# Binder design review: a minibinder for a Microbulbifer hydrogenase maturation protease

The target is a hydrogenase maturation protease from Microbulbifer. Its site consists of two helical stretches whose hydrophobic side chains form a patch bordered by charged residues.

Target sequence: MTASAIISLGSRYRGDDAVGPHILDSLRAQRLSLPCCIENGGDMPQLLEDWKDRRVTLLDAVMSAEHPPGTVLRLNGLTEEVPPSLCKTSSHGLNLGEALGLARILDRLPRQLSVYAVCGCKFDIGAPLSETVRAAADRITQELLTQLAMEEGGSSCMSNR

The starting binder is a helical minibinder of 63 residues: MTDEERAERERSRRLLRELVDGKIRPGTPEENALIEEVARREFPNPRQRRLFRRFLAEVRRRR

Co-folded model of the target and the binder:
């Protein structure tokens, strides 16, 4: 099976930009066995190397005028056009559309890219994760746990047979 | 697009990929100037161009 990774974009110390790291912490607290979990604070070269040829779940925070804080945008990063709201980067400075454009030209794309982007409202250094974004993070965490359990159950079934 | 323009774009993208893959290593001011012109052409967005430069620099540092 193709190797999987869960990659968070954002800073732990900048309010709602911490939504990805928050989700990773929650997954680690609830499971002993996870796909490779990577925290990326806006390092493009590292992102392109980490996601190449992997099945990737990407967790990101965005600022959007079109959606209230706590809204979760879900897309297939390889087959769908990146919406304008994801092209306006959060405080970490990485634009997903630009990253994908670069990756295509440089032959550095992941095998699969599932994007969860949470619309945030507070990105100041030292700000806590806002309540609405934390609630969205908890929903994404449960969704990912369910997906991981389904994959483990199928794998466990094949292994025991 | 003309055949010449298409061929030039293909050469430009190949150059960028070979640089990232470590297959070529420019060493003269003229070679570095050519790389900058190619990057400006392939990445007209200045932010994307800066990201490419950072990516290239990091890849070269690791070698």
């Amino acid at each position: 099976m193709t190797a999987s990774a869960i990659i968070s974009l954002g800073s732990r110390y900048r309010g709602d930009d911490a939504v990805g790291p928050h989700i990773l912490d929650s997954l680690r607290a609830q499971r002993l066995s996870l796909p490779c979990c990577i925290e990326n604070g806006g390092d493009m070269p590292q992102l392109l190397e980490d996601w190449k040829d992997r099945r990737v779940t990407l967790l990101d925070a965005v600022m959007s005028a079109e959606h209230p804080p706590g809204t979760v945008l879900r897309l297939n990063g390889l087959t769908e056009e990146v919406p304008p709201s994801l092209c306006k980067t959060s405080s970490h400075g990485l634009n997903l559309g630009e990253a994908l454009g670069l990756a295509r030209i440089l032959d550095r794309l992941p095998r699969q890219l599932s994007v969860y982007a949470v619309c945030g409202c507070k990105f100041d250094i030292g700000a806590p994760l806002s309540e609405t974004v934390r609630a969205a993070a908890d929903r994404i965490t449960q969704e990912l746990l369910t997906q991981l359990a389904m994959e483990e159950g199928g794998s466990s079934c094949m292994s025991n047979r | 697009m003309t055949d010449e323009e298409r061929a030039e774009r293909e050469r430009s993208r190949r150059l960028l990929r070979e640089l990232v893959d470590g297959k070529i290593r420019p060493g003269t001011p003229e070679e570095n100037a050519l790389i900058e012109e190619v990057a400006r052409r392939e990445f007209p967005n200045p932010r994307q161009r800066r990201l490419f430069r950072r990516f290239l620099a990091e890849v070269r540092r690791r070698r």

Target residues M44, P45 and L48 form one side of the patch, and L102, I105 and L106 the other. The binder's helix 1 lies against target I105 and L106, while its helix 3 spans both stretches. Around the rim, binder D21, R47 and R62 form salt bridges with target R108, E98 and E49, respectively.

Nothing here is measured in a lab: the structures are computed, and each effect is judged from the predicted interface. Each design is made from, and compared with, the best so far, called the incumbent.

## Design 1

R62→Q is predicted to be deleterious. In the incumbent, this helix 3 arginine hydrogen-bonds to target Q46 and pairs with target E49. Glutamine is shorter and uncharged, so losing the salt bridge is a plausible cause, although the variant cannot be placed reliably on the target. The starting design remains the incumbent.

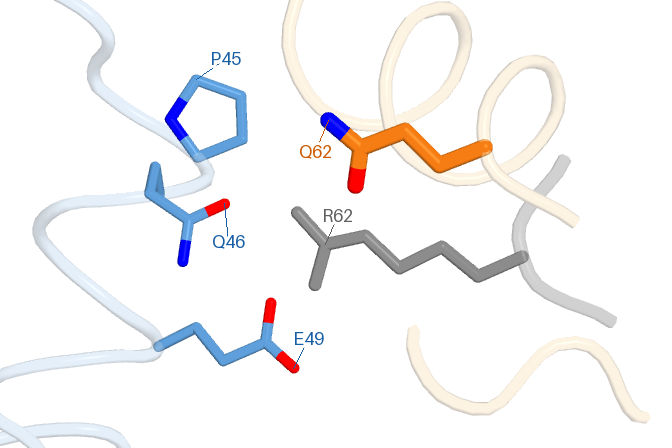
R62→Q beside target P45, Q46 and E49, with the old side chain in gray, the new one in orange and target residues in blue. Each close-up shows one of several predicted models, with close polar atoms joined by dashes; the description keeps to bonds found in a majority of the models.

## Design 2

R47→K + F52→I + R54→A + F55→V is expected to reduce affinity. In the incumbent, F52 rests on target L102 and L106, F55 covers target P45, L48 and L106, and R47 pairs with target E98. Smaller, branched side chains may cover the patch less well than the rings do, but the new binding mode is uncertain and no mutation is isolated. The set is dropped.

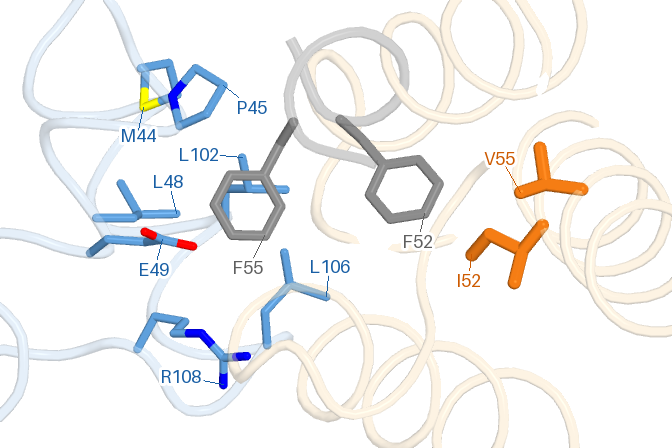
F55→V and F52→I with target P45, L48, L102 and L106.

## Design 3

With Q48→M + F52→H + R54→D + R62→E, the binder is predicted to bind more weakly. Binder Q48 and R54 only graze the target beforehand. Histidine makes position 52 more polar where it meets two leucines, and glutamate at 62 could repel target E49. Either might account for the loss, though no dependable complex is available to check. The incumbent stands.

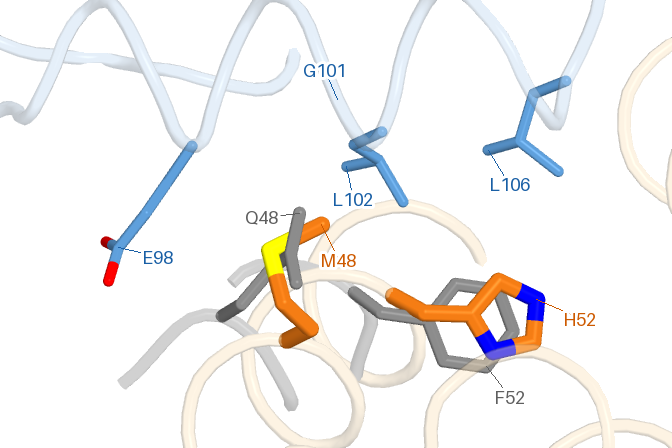
Q48→M and F52→H with target E98, G101, L102 and L106.

## Design 4

L16→T + R17→F + R54→A is predicted to be deleterious and is not kept. On helix 1, R17 hydrogen-bonds to the backbone of target I105 and leans on target L106, while binder L16 and R54 make only marginal contact. Phenylalanine cannot supply that hydrogen bond, and threonine favors a helix less than leucine does. Both explanations are tentative, since the variant's placement is unresolved.

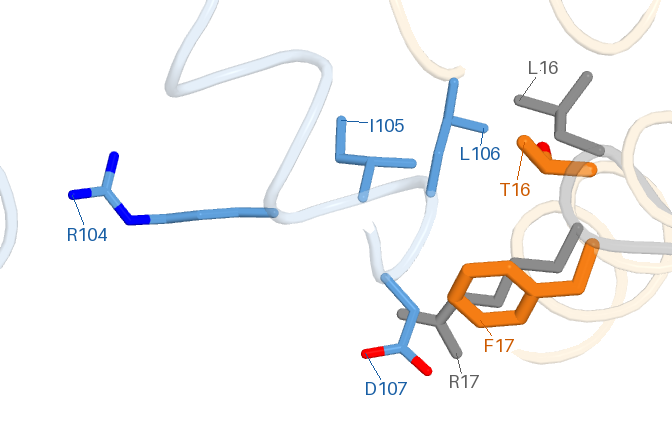
R17→F and L16→T with target R104, I105, L106 and D107.

## Design 5

E31→M is expected to enhance affinity. Position 31 lies on helix 2, where neither glutamate nor methionine keeps a steady contact with the target, so the contacts do not explain the gain. This design becomes the incumbent, carrying M31 forward.

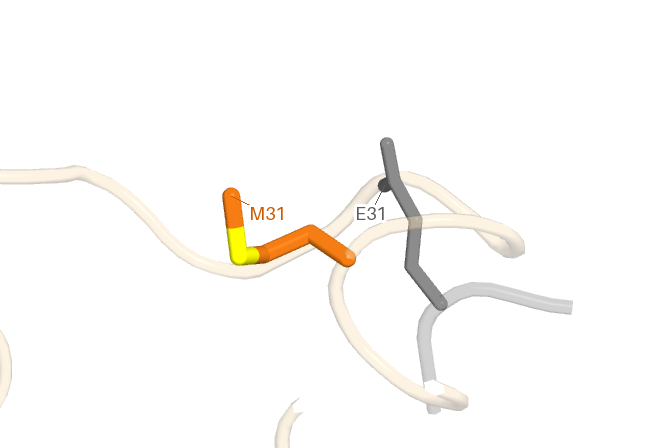
E31→M on the binder, with no target residue near enough to draw.

## Design 6

R17→Q + P29→G + E42→M is predicted to be strongly deleterious. The incumbent's R17 bonds to the backbone of target I105 and touches target L106 and D107. On helix 2, E42 brushes target I105 and P29 has no lasting contact. The variant has no clear docking position, so a change in these contacts cannot be separated from added flexibility at the glycine. The set is discarded.

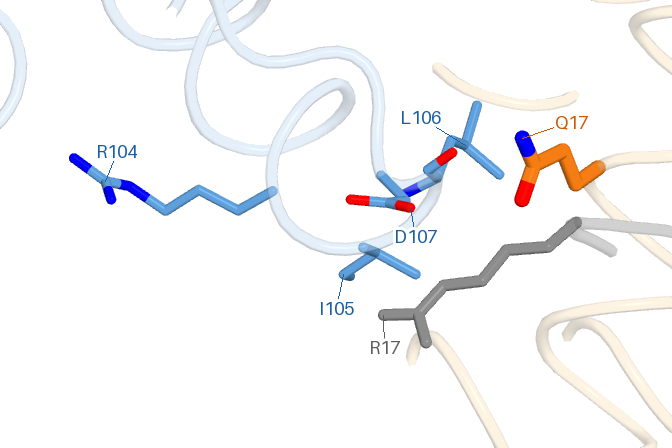
R17→Q with target R104, I105, L106 and D107.

## Design 7

A large drop in affinity is expected from R13→Y + R47→I + F55→Y. In the incumbent, R13 lies against target I105, and R47 both pairs with target E98 and bonds to the backbone of target G93. Isoleucine can make neither polar interaction, while tyrosine at 55 brings a hydroxyl to a hydrophobic surface. These are possible costs only, as no trustworthy complex emerges. The incumbent is unchanged.

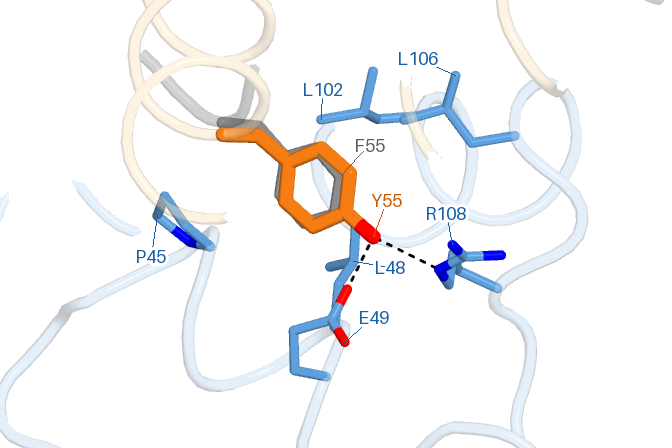
F55→Y with target P45, L48, L102 and L106.

## Design 8

The binder carrying L16→R + L51→F + E58→S is predicted to bind much more weakly and is set aside. On the incumbent's helix 3, L51 sits against target M44 and E98, and E58 against target P45. A ring at 51 may be too bulky, and arginine at 16 may put a charge near target L106. The variant's own contacts cannot be assigned with confidence.

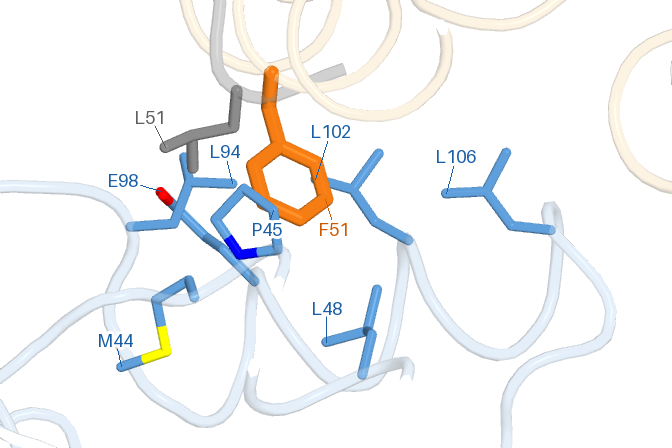
L51→F with target M44, L94, E98 and L102.

## Design 9

R17→W + D21→E + F55→Y is expected to reduce affinity sharply. The mutations alter the residues that bond to the backbone of target I105, pair with target R108 and cover the hydrophobic patch. No convincing bound arrangement results. F55→Y also appears in design 7, which suggests that the hydroxyl is unwelcome, but other mutations accompany it both times. The incumbent stays.

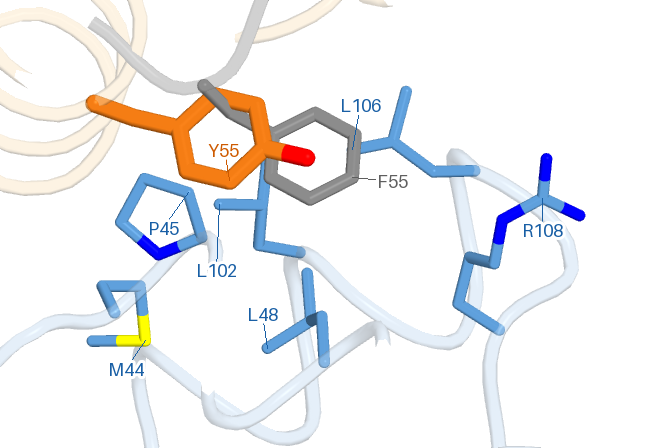
F55→Y with target M44, P45, L48, L102 and L106.

## Design 10

R13→S + D21→E + R62→F is predicted to be highly deleterious and is not retained. Serine offers target I105 less surface than arginine, glutamate lengthens the partner of target R108, and phenylalanine cannot form polar bonds with target Q46 or E49. The last point agrees with design 1, although the uncertain geometry leaves each mutation's share open.

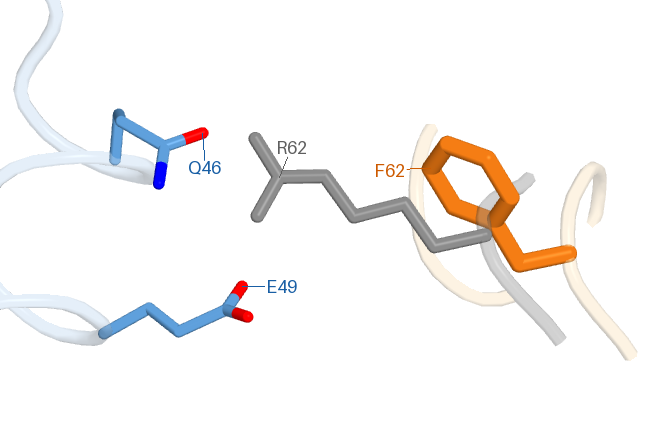
R62→F with target Q46 and E49.

## Design 11

V20→D is expected to reduce affinity greatly. This helix 1 valine rests against target L106, and with aspartate the binder has no well-defined position on the target. The lone mutation ties the loss to position 20, probably because burying a carboxylate against leucine strips away water without offering a polar partner. V20 is kept.

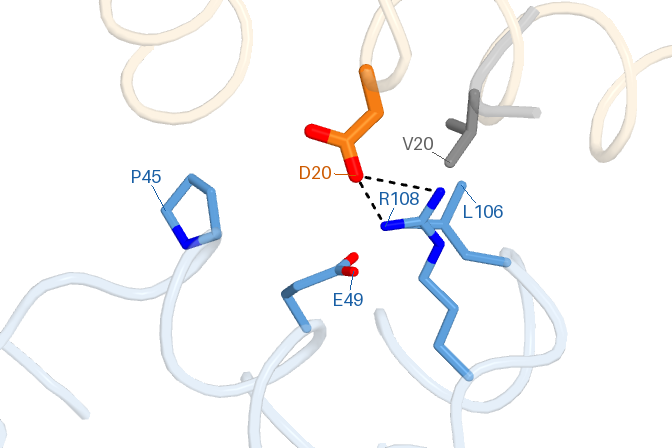
V20→D with target P45, E49, L106 and R108.

## Design 12

With R13→Y + R17→M + E42→K + Q48→D, much weaker binding is predicted. Binder R13, R17 and E42 all lie near target I105, and methionine cannot replace the side-chain hydrogen bond of R17. Aspartate at 48 could also repel nearby target E98. Without a reliable complex, the cause remains unsettled, and the incumbent holds.

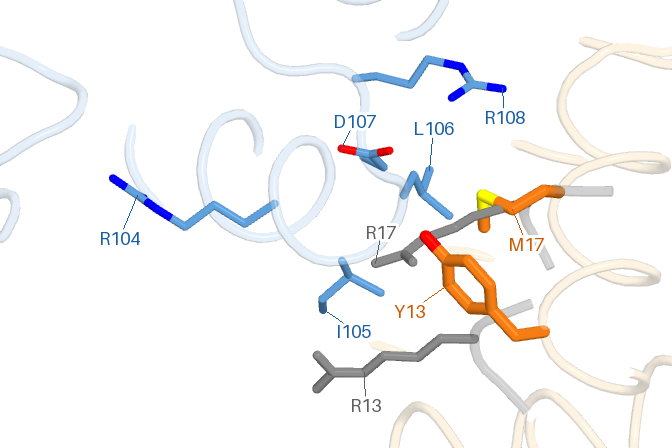
R17→M and R13→Y with target R104, I105, L106 and D107.

## Design 13

F43→H + R47→Q + Q48→N + L51→N is predicted to be severely deleterious. The binder's loop residue F43 normally covers target L102 and I105, while its L51 meets target M44 and E98. Making both polar, and removing the charge that pairs with E98, plausibly erodes this part of the interface. The variant docks ambiguously and is dropped.

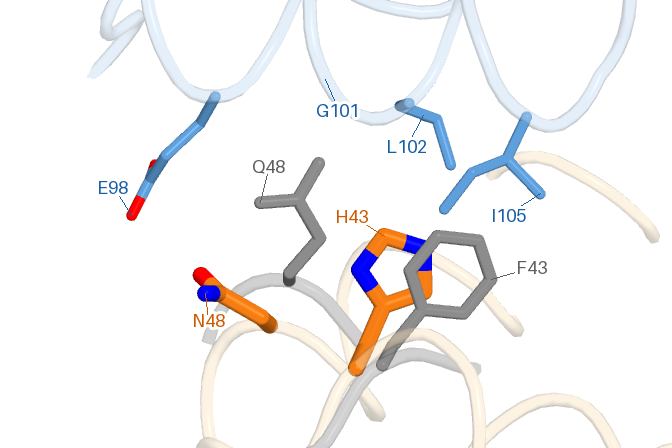
F43→H and Q48→N with target E98, G101, L102 and I105.

## Design 14

E10→R + V38→A + Q48→M is expected to enhance affinity greatly. Where Q48 on helix 3 only skims target E98, G101 and L102, methionine settles against them, and binder E42 gains firmer contact with target I105. Positions 10 and 38 have no persistent target contact before or after.

M48 is the likeliest contributor, since a flexible, nonpolar chain suits the space beside a glycine and a leucine. It is not isolated, however, and design 3 shows that it does not guarantee a gain. All three mutations enter the new incumbent.

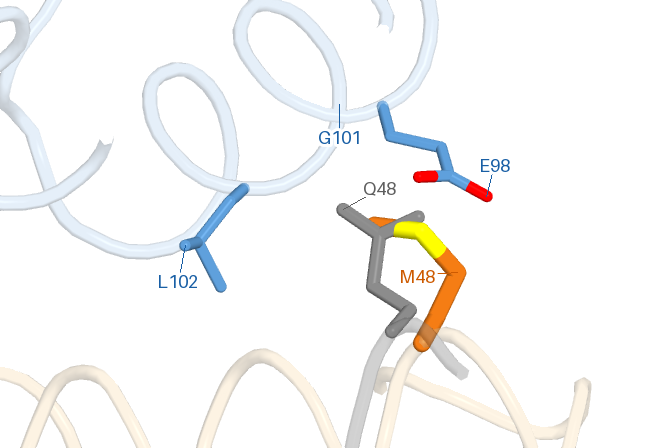
Q48→M with target E98, G101 and L102.

## Design 15

R54→Q is predicted to be neutral. Although position 54 is on helix 3, neither side chain engages the target consistently, which suggests that its positive charge is dispensable. The incumbent remains design 14.

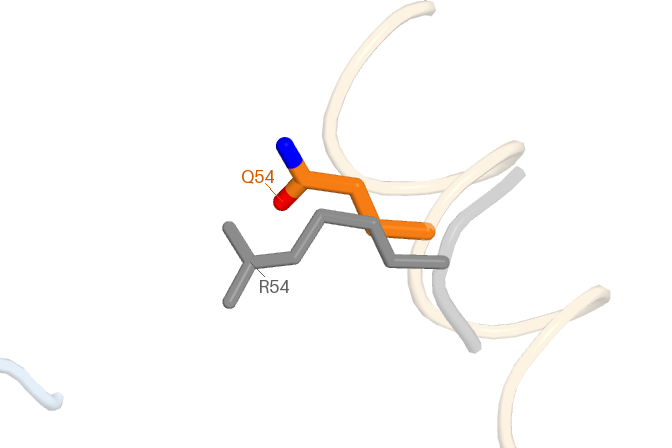
R54→Q on the binder, with no target residue near enough to draw.

## Design 16

D21→G + M48→G + L51→Y + F55→I gives a binder predicted to bind far more weakly. The glycines remove the side chains that pair with target R108 and fit beside target G101, and they may loosen their helices. Tyrosine adds bulk near target E98, while isoleucine replaces a ring that now spans target P45, L48, L102 and L106. No credible complex distinguishes these possibilities, and the set is rejected.

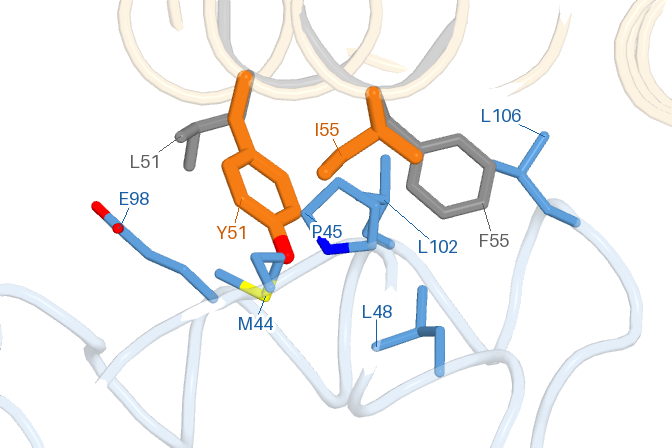
L51→Y and F55→I with target P45, L48, E98, L102 and L106.

## Design 17

With R17→Q + L51→V + R53→W + R54→A, the binder is predicted to bind more tightly. Q17 keeps the hydrogen bond to the backbone of target I105 and the contact with L106, but gives up arginine's contacts with target R104 and D107. Glutamine is thus tolerated here, despite its presence in design 6. V51 touches target L102 as well as E98, while positions 53 and 54 make no steady contact.

Elsewhere, binder F55 gains target M44, and binder V59 and R62 gain target P45. Binder R47 no longer rests on target E98, and R62 loses its hydrogen bond to target Q46. The smaller valine may let helix 3 settle differently, though no single mutation can be credited. All four carry forward into the new incumbent.

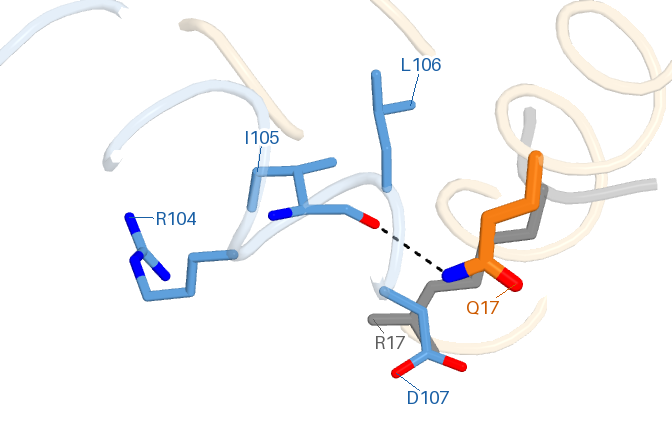
R17→Q with target R104, I105, L106 and D107.

## Design 18

E42→V + F43→I + R62→K is expected to reduce affinity substantially. V42 only grazes target I105, and I43 keeps I105 but loses target L102. K62 preserves the salt bridge that the incumbent's R62 now makes with target D43, but not its contact with target P45.

The hydrogen bond to the I105 backbone passes from binder Q17 to R13, and binder E58 comes close to the like-charged target D43. Thinner packing and this repulsion probably combine. The incumbent is retained.

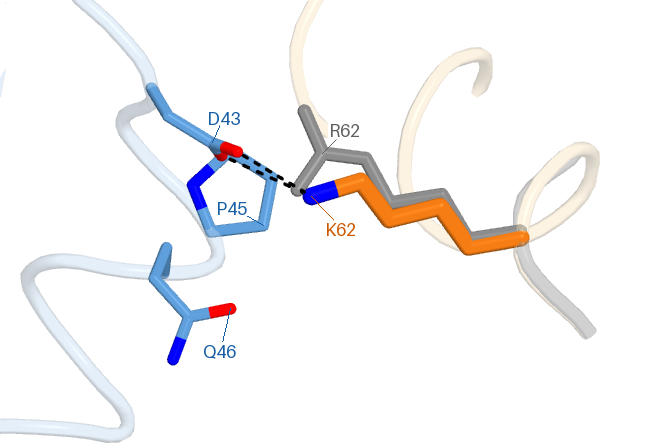
R62→K with target D43, P45 and Q46.

## The final design and what the target wants

The best overall is design 17: MTDEERAERRRSRRLLQELVDGKIRPGTPEMNALIEEAARREFPNPRMRRVFWAFLAEVRRRR

It carries E10→R + R17→Q + E31→M + V38→A + Q48→M + L51→V + R53→W + R54→A. Its interface is modelled with confidence, and it is predicted to bind far more tightly than the start.

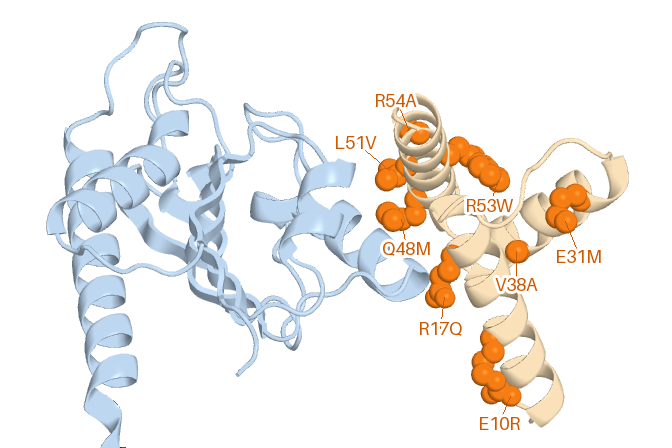
The final complex, with the target in pale blue, the binder in pale orange and side chains that differ from the start as orange spheres.

The predictions favor broad hydrophobic cover of the patch. Binder V20 meets target L106, F43 covers L102 and I105, F52 covers L102 and L106, and F55 spans both target helices. They also favor methionine at binder position 48, beside target G101, and a compact aliphatic residue at 51. Apart from V20, these preferences are inferred from contacts and combined mutations.

Around that core, the predictions favor a hydrogen-bond donor at binder position 17 for the target I105 backbone, aspartate at 21 for target R108, and arginine at 62 for target D43 or E49. Binder R13 and E42 add packing against target I105, as E58 and V59 do against target P45. Position 54 appears tolerant, and the benefit of M31 remains unexplained.

Above all, the predictions argue against aspartate at binder position 20 and against removing the positive charge at 62. With less certainty, they disfavor smaller or more polar replacements for the interface phenylalanines, and aromatic or polar residues at 51.